Reshaping a nanobody against a Sphingobacterium DUF4286 protein

A phenylalanine on a beta strand, ringed by nanobody side chains in the starting complex, marks our site on the DUF4286 domain-containing protein from Sphingobacterium. Every structure and binding change described here is a computational prediction rather than an observation.

Target sequence: MYLYNISIITEDSVHAEIMDWVKTEILSQNEYPAKFLALLNSPHEGQTHCIQLVVEKEQDIETFNAKYLVPFQEFISTSHHGKAFIFDSIMKYL

Starting nanobody: QVQLQESGGGLVQAGGSLRLSCAASERVIGSNSVGWFRQAPGREREFLAQIGAAGGLTYYAESVKDRTTISRDNAKNTVYLEMNNLNADDTGIYFCAAHVVEFDGDLVMTFYWGQGTQVTVSS

Computed backbone of the complex, before any changes:
């Protein structure tokens, strides 16, 4: 079982639009167990929010990425290039 | 602590290519996003490319995406940056960075930066 963390770093100017996109296009449709968090003390500039998924197999991460993160990355690249970034990390439950 | 070591810099002729390596001291490359950045003299650090954890989603700065490739070799715990058709504007110090997210009672996010490798493009 795995924890998949997706960190979304936004400049203030694009933050509201990106959060609306995430809520509408990812969170409302996603069926994996998930949490949406705001990072209160970011070590870098901008606002950071995290989507954290709990999945059973690494393949579920690939499925989530193809369905949600690929389109999200395309949206950022097309509309908000250089003003928002996605980072991810995978952790295994012991 | 994670240490990142860049290599592969040096003098390159205009129109040439570079291949940079970023080796990590810990097994973090396959589980966390890794990015490449550069800094020209007198300018701010510029994002170039990143590769995501697992499945390897890649993201490129628009200015370089048509001539740049980021890749990962988990067996060597190394991320690579290849860039073709170099010009004088590509001169600078190239840095890799790993975005490591850990849970130790709290969510901890840390960027680890390499020391950088100089790339100089000559006419």
């Amino acid at each position: 079982m795995y924890l998949y963390n997706i960190s979304i770093i936004t400049e203030d100017s694009v933050h509201a639009e990106i959060m609306d996109w995430v809520k509408t296009e990812i969170l409302s449709q996603n069926e994996y167990p998930a949490k949406f968090l705001a990072l209160l003390n970011s070590p870098h500039e901008g606002q950071t929010h995290c989507i954290q998924l709990v999945v059973e197999k690494e393949q579920d991460i690939e499925t989530f990425n193809a369905k949600y993160l690929v389109p999200f990355q395309e949206f950022i690249s097309t509309s908000h290039h250089g003003k928002a970034f996605i980072f991810d990390s995978i952790m295994k439950y012991l | 602590q994670v240490q990142l070591q860049e290599s592969g810099g040096g003098l390159v002729q205009a129109g040439g290519s570079l291949r940079l390596s970023c080796a990590a001291s810990e097994r973090v490359i396959g589980s966390n996003s890794v990015g490449w950045f550069r800094q020209a003299p007198g300018r701010e650090r510029e994002f170039l490319a990143q590769i995501g954890a697992a499945g390897g989603l890649t993201y490129y700065a628009e200015s370089v995406k048509d001539r740049t490739t980021i890749s990962r070799d988990n067996a060597k715990n190394t991320v690579y940056l290849e860039m073709n058709n170099l010009n004088a504007d590509d001169t600078g110090i190239y840095f890799c960075a790993a975005h490591v997210v850990e849970f130790d009672g709290d969510l901890v996010m840390t960027f680890y930066w390499g020391q950088g490798t100089q790339v100089t493009v000559s006419s």

Numbering runs sequentially along each chain, without an antibody scheme. That phenylalanine is target Phe87, and just along its strand, Asp88 and Ile90 form backbone hydrogen bonds with the binder's CDR1 loop. All substitutions are in the binder, and each variant is built from and compared with the current lead, initially the starting nanobody.

Problem: What does A53M+V100S+V101G, spanning CDR2 and CDR3, do?

Solution: The variant ranks lower. Met53 keeps its backbone bond to target Asp88 but leaves Ser89, Ser100 has no stable contact, and Gly101 only grazes target Ser89 and Met91, where valine packed. That lost packing may outweigh gains elsewhere.

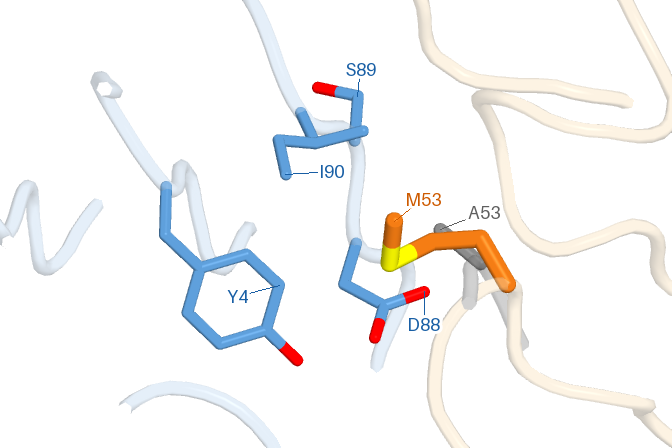
A53M, with the old side chain gray, the new one orange, and target Asp88, Ser89 and Ile90 blue. The close-ups each come from a single predicted structure, whose polar contacts are dashed; the text goes by what most predictions agree on, which may be fewer bonds.

Problem: How does H99F, in CDR3, fare alone?

Solution: It ranks higher and becomes the current lead. Histidine rested against target Phe87, while phenylalanine also reaches Ser7 and Ile9. The larger, nonpolar ring probably covers this mostly hydrophobic patch more fully.

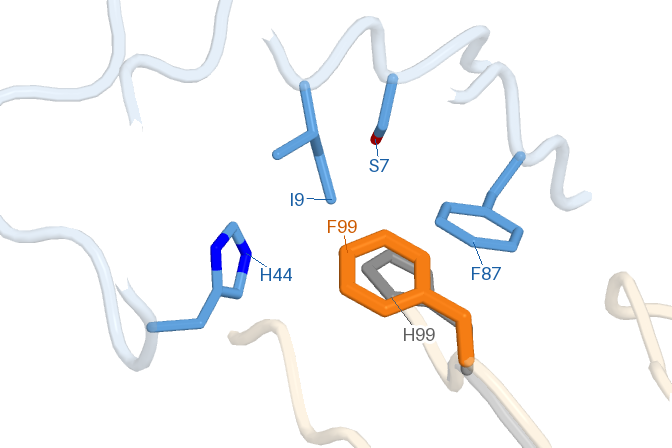
H99F beside target Ser7, Ile9 and Phe87.

Problem: What follows from S33Y+F111H, in CDR1 and CDR3?

Solution: The pair ranks far worse. Tyr33 retains the backbone pairing with target Asp88 but loses serine's side-chain hydrogen bonds to it. His111 gives up target Phe87 and hydrogen-bonds to His44. Either loss could be responsible.

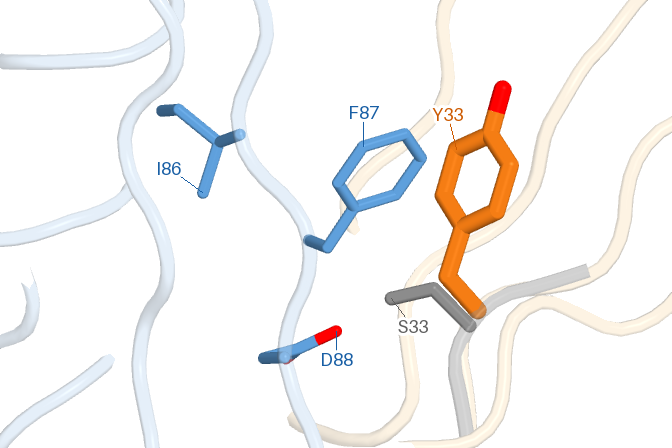
S33Y near target Ile86, Phe87 and Asp88.

Problem: Where does S33F+L57E+F111G, which alters all three loops, land?

Solution: It comes out far behind in the prediction. The binder cannot be placed reliably, so there are no new contacts to read. The replaced residues had bonded to target Asp88 and packed against Leu69, Val70 and Phe87, so several supports may vanish together.

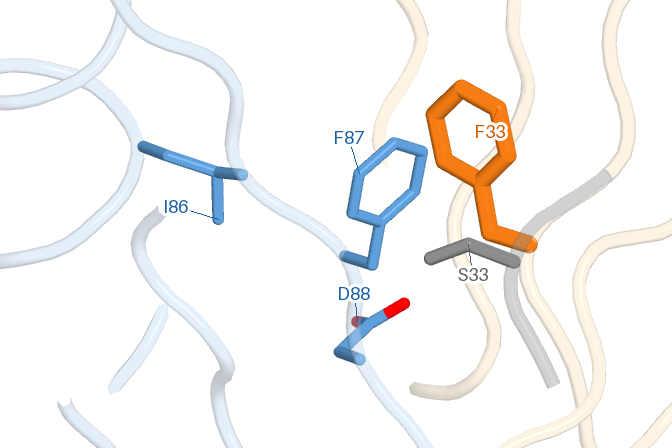
S33F with target Ile86, Phe87 and Asp88.

Problem: What happens when F99R puts a positive charge in CDR3?

Solution: The change is predicted to diminish binding greatly. Arg99 still meets target Phe87 but loses Ser7 and Ile9, and some CDR2 packing disappears too. In this lead, a flexible, charged chain seems a poor stand-in for the ring.

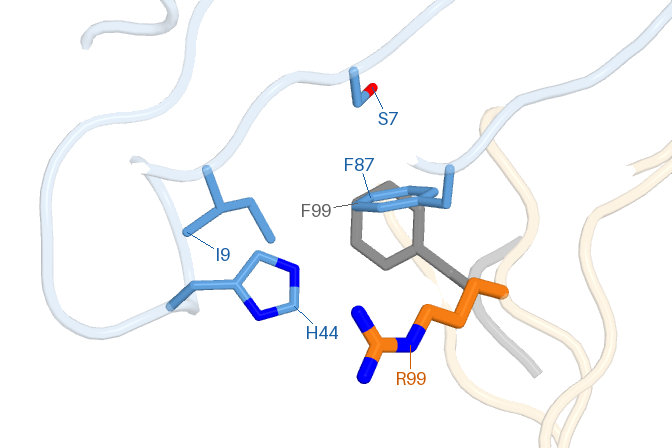
F99R among target Ser7, Ile9 and Phe87.

Problem: How do two CDR2 substitutions and one in CDR3, G52M+A54V+F103Y, compare?

Solution: They rank better, and all three carry forward. Met52 lies against target Asp88, which glycine hardly reached. Val54 keeps target Tyr4 and Ile61, adds Ile90, and bonds to Asp88 through its backbone, while Tyr103 remains peripheral. Fuller CDR2 packing is the likely benefit, despite losses elsewhere, though no substitution is isolated.

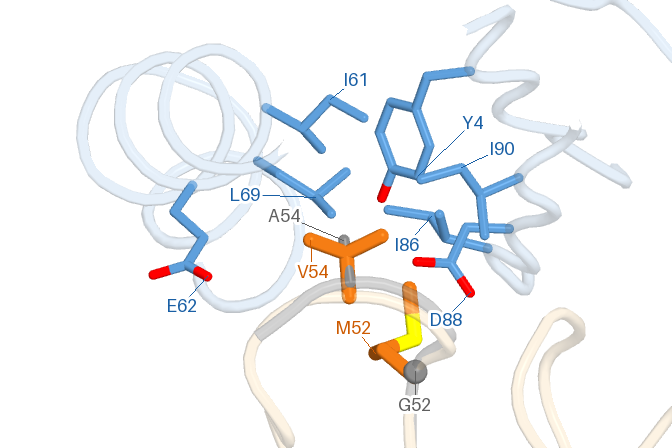
A54V and G52M with target Tyr4, Ile61, Asp88 and Ile90.

Problem: What about M52Q+G55F+F99L, in the same two loops?

Solution: This variant ranks far lower. Gln52 trades packing against target Asp88 for a hydrogen bond to Gln73, Phe55 settles on target Glu62 and Asn65, and Leu99 keeps target Phe87 but loses Ser7. The new helix contacts apparently cannot repay what is lost.

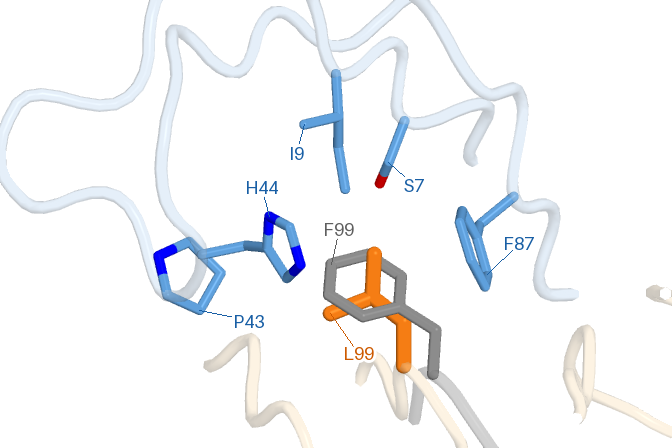
F99L near target Ser7, Ile9 and Phe87.

Problem: Which way does G55R+F111M, in CDR2 and CDR3, move the design?

Solution: By the model, it is less likely to bind. Yet Arg55 forms a salt bridge with target Glu62, and Met111 touches target His44 as well as Phe87. The contacts do not clearly explain this, although binder Val54 slips off target Ile90.

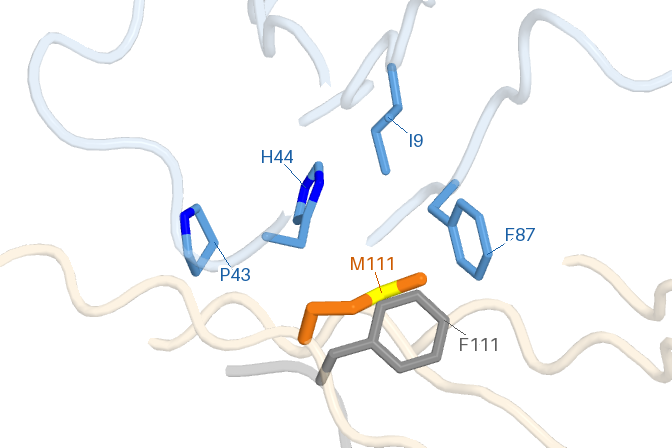
F111M beside target His44 and Phe87.

Problem: What does F99R do on the current lead, with its remodelled CDR2?

Solution: It ranks about the same, and the lead stands. Arg99 keeps target Phe87 and loses Ser7, with no changes elsewhere. Here binder Phe99 has already lost contact with target Ile9, so there may be less to forfeit than before.

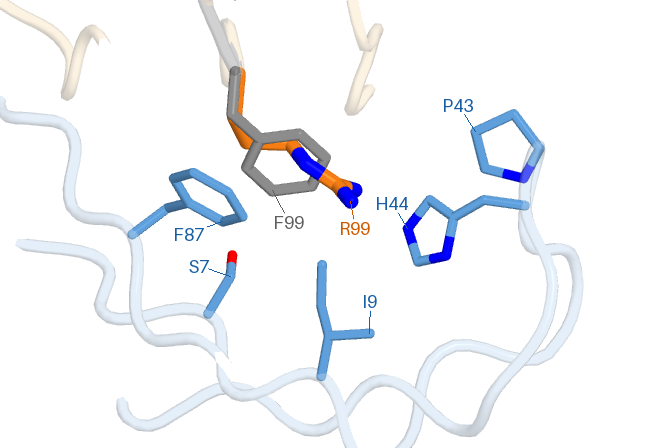
F99R with target Ser7, Ile9, His44 and Phe87.

Problem: How does S33D+F99L, in CDR1 and CDR3, turn out?

Solution: It comes out roughly level and is not kept. Asp33 preserves the backbone pairing with target Asp88 but loses serine's other bonds and brings like charges together. Leu99 stays on target Phe87 and gains a backbone bond to Ser89, which may offset that cost.

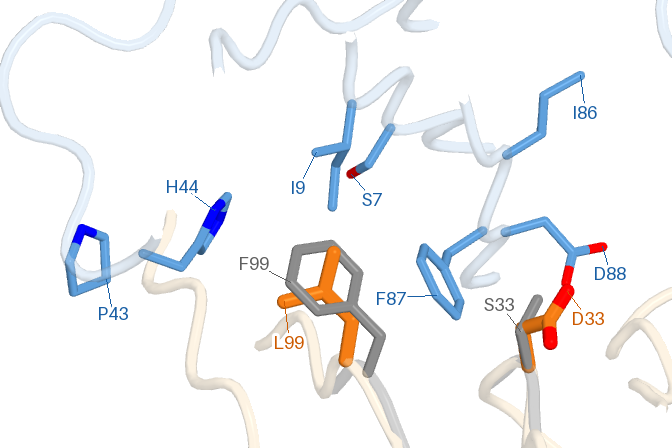
F99L and S33D near target Ser7, Phe87 and Asp88.

Problem: What would you expect from S31R+V101T, also in CDR1 and CDR3?

Solution: The pair is predicted to boost binding and joins the current lead. Arg31 makes the same backbone bond to target Ile90 as serine did. Thr101 retains target Asn5 and the backbone bond to Ser89, though it no longer packs against that serine. The gain may be indirect, since binder Gln50 and Phe99 now reach target Phe85, and binder Met52 reaches target Phe87.

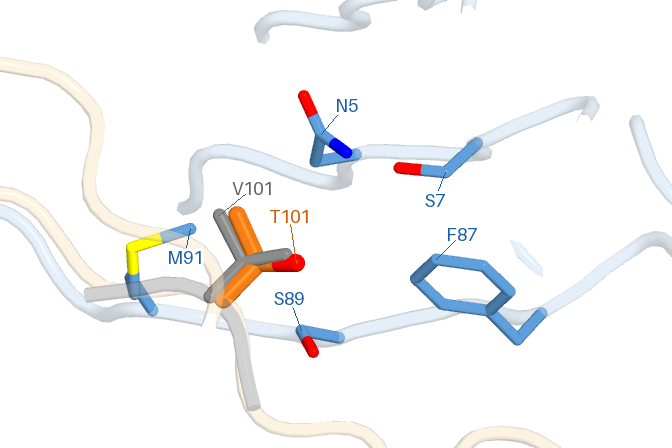
V101T beside target Asn5, Ser89 and Met91.

Problem: Where does Y59H+V100L+F111L, across CDR2 and CDR3, rank?

Solution: It ranks far lower. His59 stays on target Gln73 and adds a hydrogen bond to Ser77, while Leu100 remains marginal. Leu111 keeps only target His44, whereas phenylalanine in this lead also covers Ile9 and Phe87. That lost hydrophobic coverage is a plausible cause.

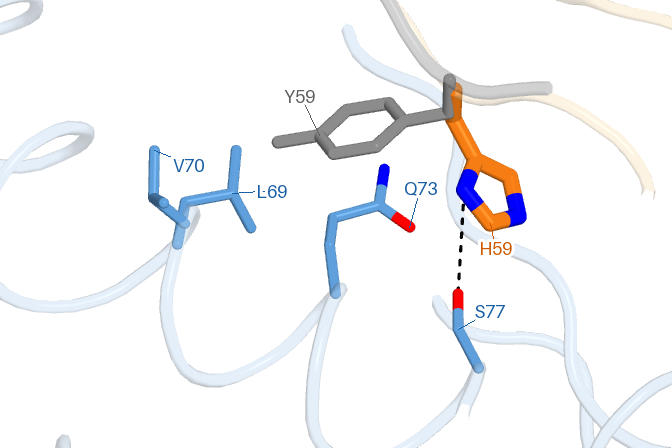
Y59H with target Gln73 and Ser77.

Problem: What is the effect of S33K+L107H, in CDR1 and CDR3?

Solution: The model makes this variant far less likely to bind, and it yields no trustworthy arrangement of the complex. Leu107 only brushed the target, whereas Ser33 was closely bonded to target Asp88. Lysine may be too long for that spot despite its complementary charge, but neither substitution is tested alone.

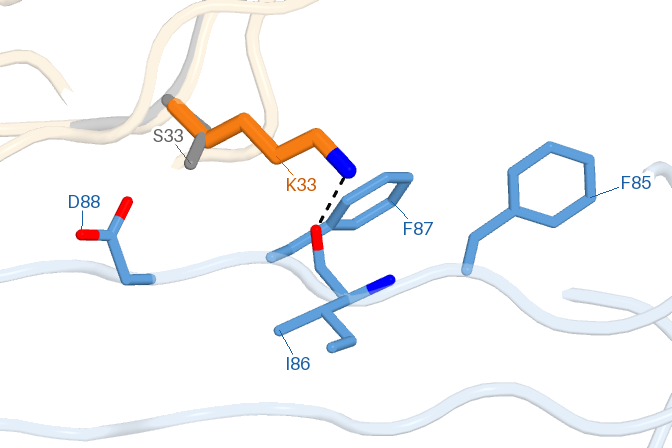
S33K near target Phe85, Phe87 and Asp88.

Problem: How does Y59I+L107G+F111Y, in CDR2 and CDR3, perform?

Solution: It falls far behind in the prediction. Ile59 adds contact with target Ile86, and Gly107 stays at the fringe. Tyr111 hydrogen-bonds to target His44 and meets Pro43, but leaves Ile9 and Phe87. Its hydroxyl may draw the ring away from the hydrophobic patch.

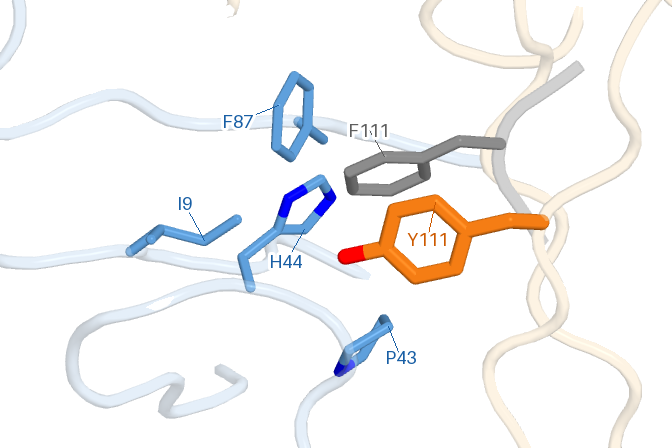
F111Y among target Ile9, Pro43, His44 and Phe87.

Problem: What comes of V54S+F99L, again in CDR2 and CDR3?

Solution: The variant ranks far worse. Ser54 gains hydrogen bonds to target Asn65 and Asp88 but lets go of Ile61 and Ile90. Leu99 loses target Phe85 and the backbone bond to Ser89. Leucine was tolerated alongside S33D in an earlier lead, so any cost from it probably depends on context.

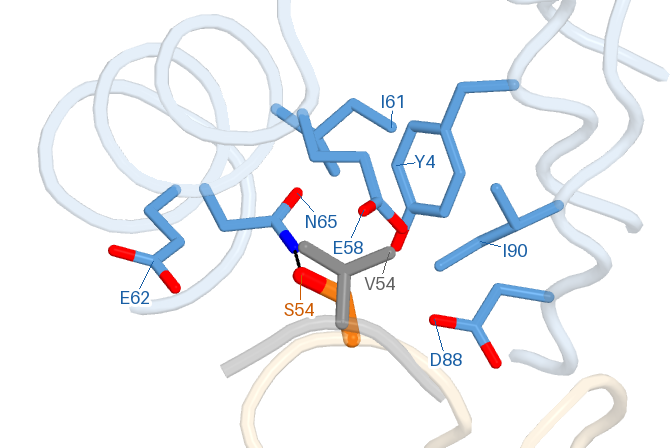
V54S beside target Tyr4, Ile61, Asn65 and Ile90.

Problem: How does M52R+V54S+T101V, in those same loops, compare?

Solution: It ranks worse. Arg52 hydrogen-bonds to target Gln73 but leaves Phe87, and Ser54 again exchanges the two target isoleucines for polar bonds. Val101 adds packing but lacks the backbone bond to target Ser89. Once more, polar gains appear not to replace nonpolar packing.

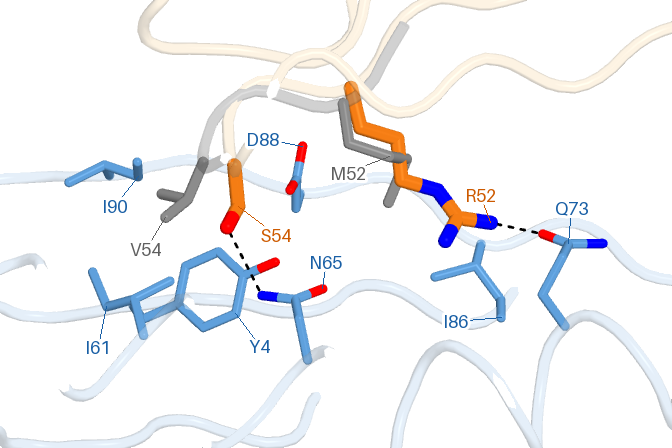
V54S and M52R with target Ile61, Asn65, Gln73 and Asp88.

The best design overall carries S31R+G52M+A54V+H99F+V101T+F103Y. It ranks far higher than the start, and its interface is predicted with confidence.

Final sequence: QVQLQESGGGLVQAGGSLRLSCAASERVIGRNSVGWFRQAPGREREFLAQIMAVGGLTYYAESVKDRTTISRDNAKNTVYLEMNNLNADDTGIYFCAAFVTEYDGDLVMTFYWGQGTQVTVSS

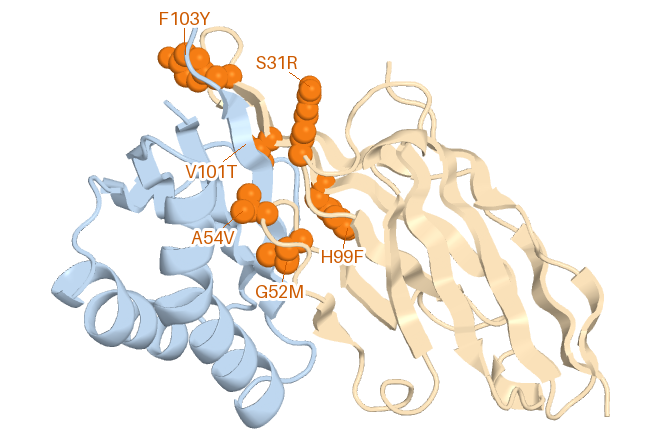
The whole final complex, with the target pale blue, the binder pale orange, and side chains that differ from the start as orange spheres.

What does this target want? The predictions favor a binder that hydrogen-bonds along the target strand from Ile86 to Ile90, notably through the backbones of binder positions 31, 33, 53, 99 and 101. Position 33 seems to need a small side chain: serine bonds to target Asp88, aspartate is tolerated in one pairing, and variants carrying tyrosine, phenylalanine or lysine rank far lower.

Around that strand, the predictions favor nonpolar packing, with binder Met52, Phe99, Met109 and Phe111 around target Phe87, and binder Val54 against target Tyr4, Ile61 and Ile90. Phenylalanine at 99 is the only gain shown in isolation, though that position's tolerance varies with its surroundings. Every variant replacing binder Phe111 falls behind, always with other substitutions present. The predictions thus argue against bulk at 33, against replacing the phenylalanine at 111, and against trading hydrophobic contact at 52 or 54 for polar bonds to the neighbouring helices.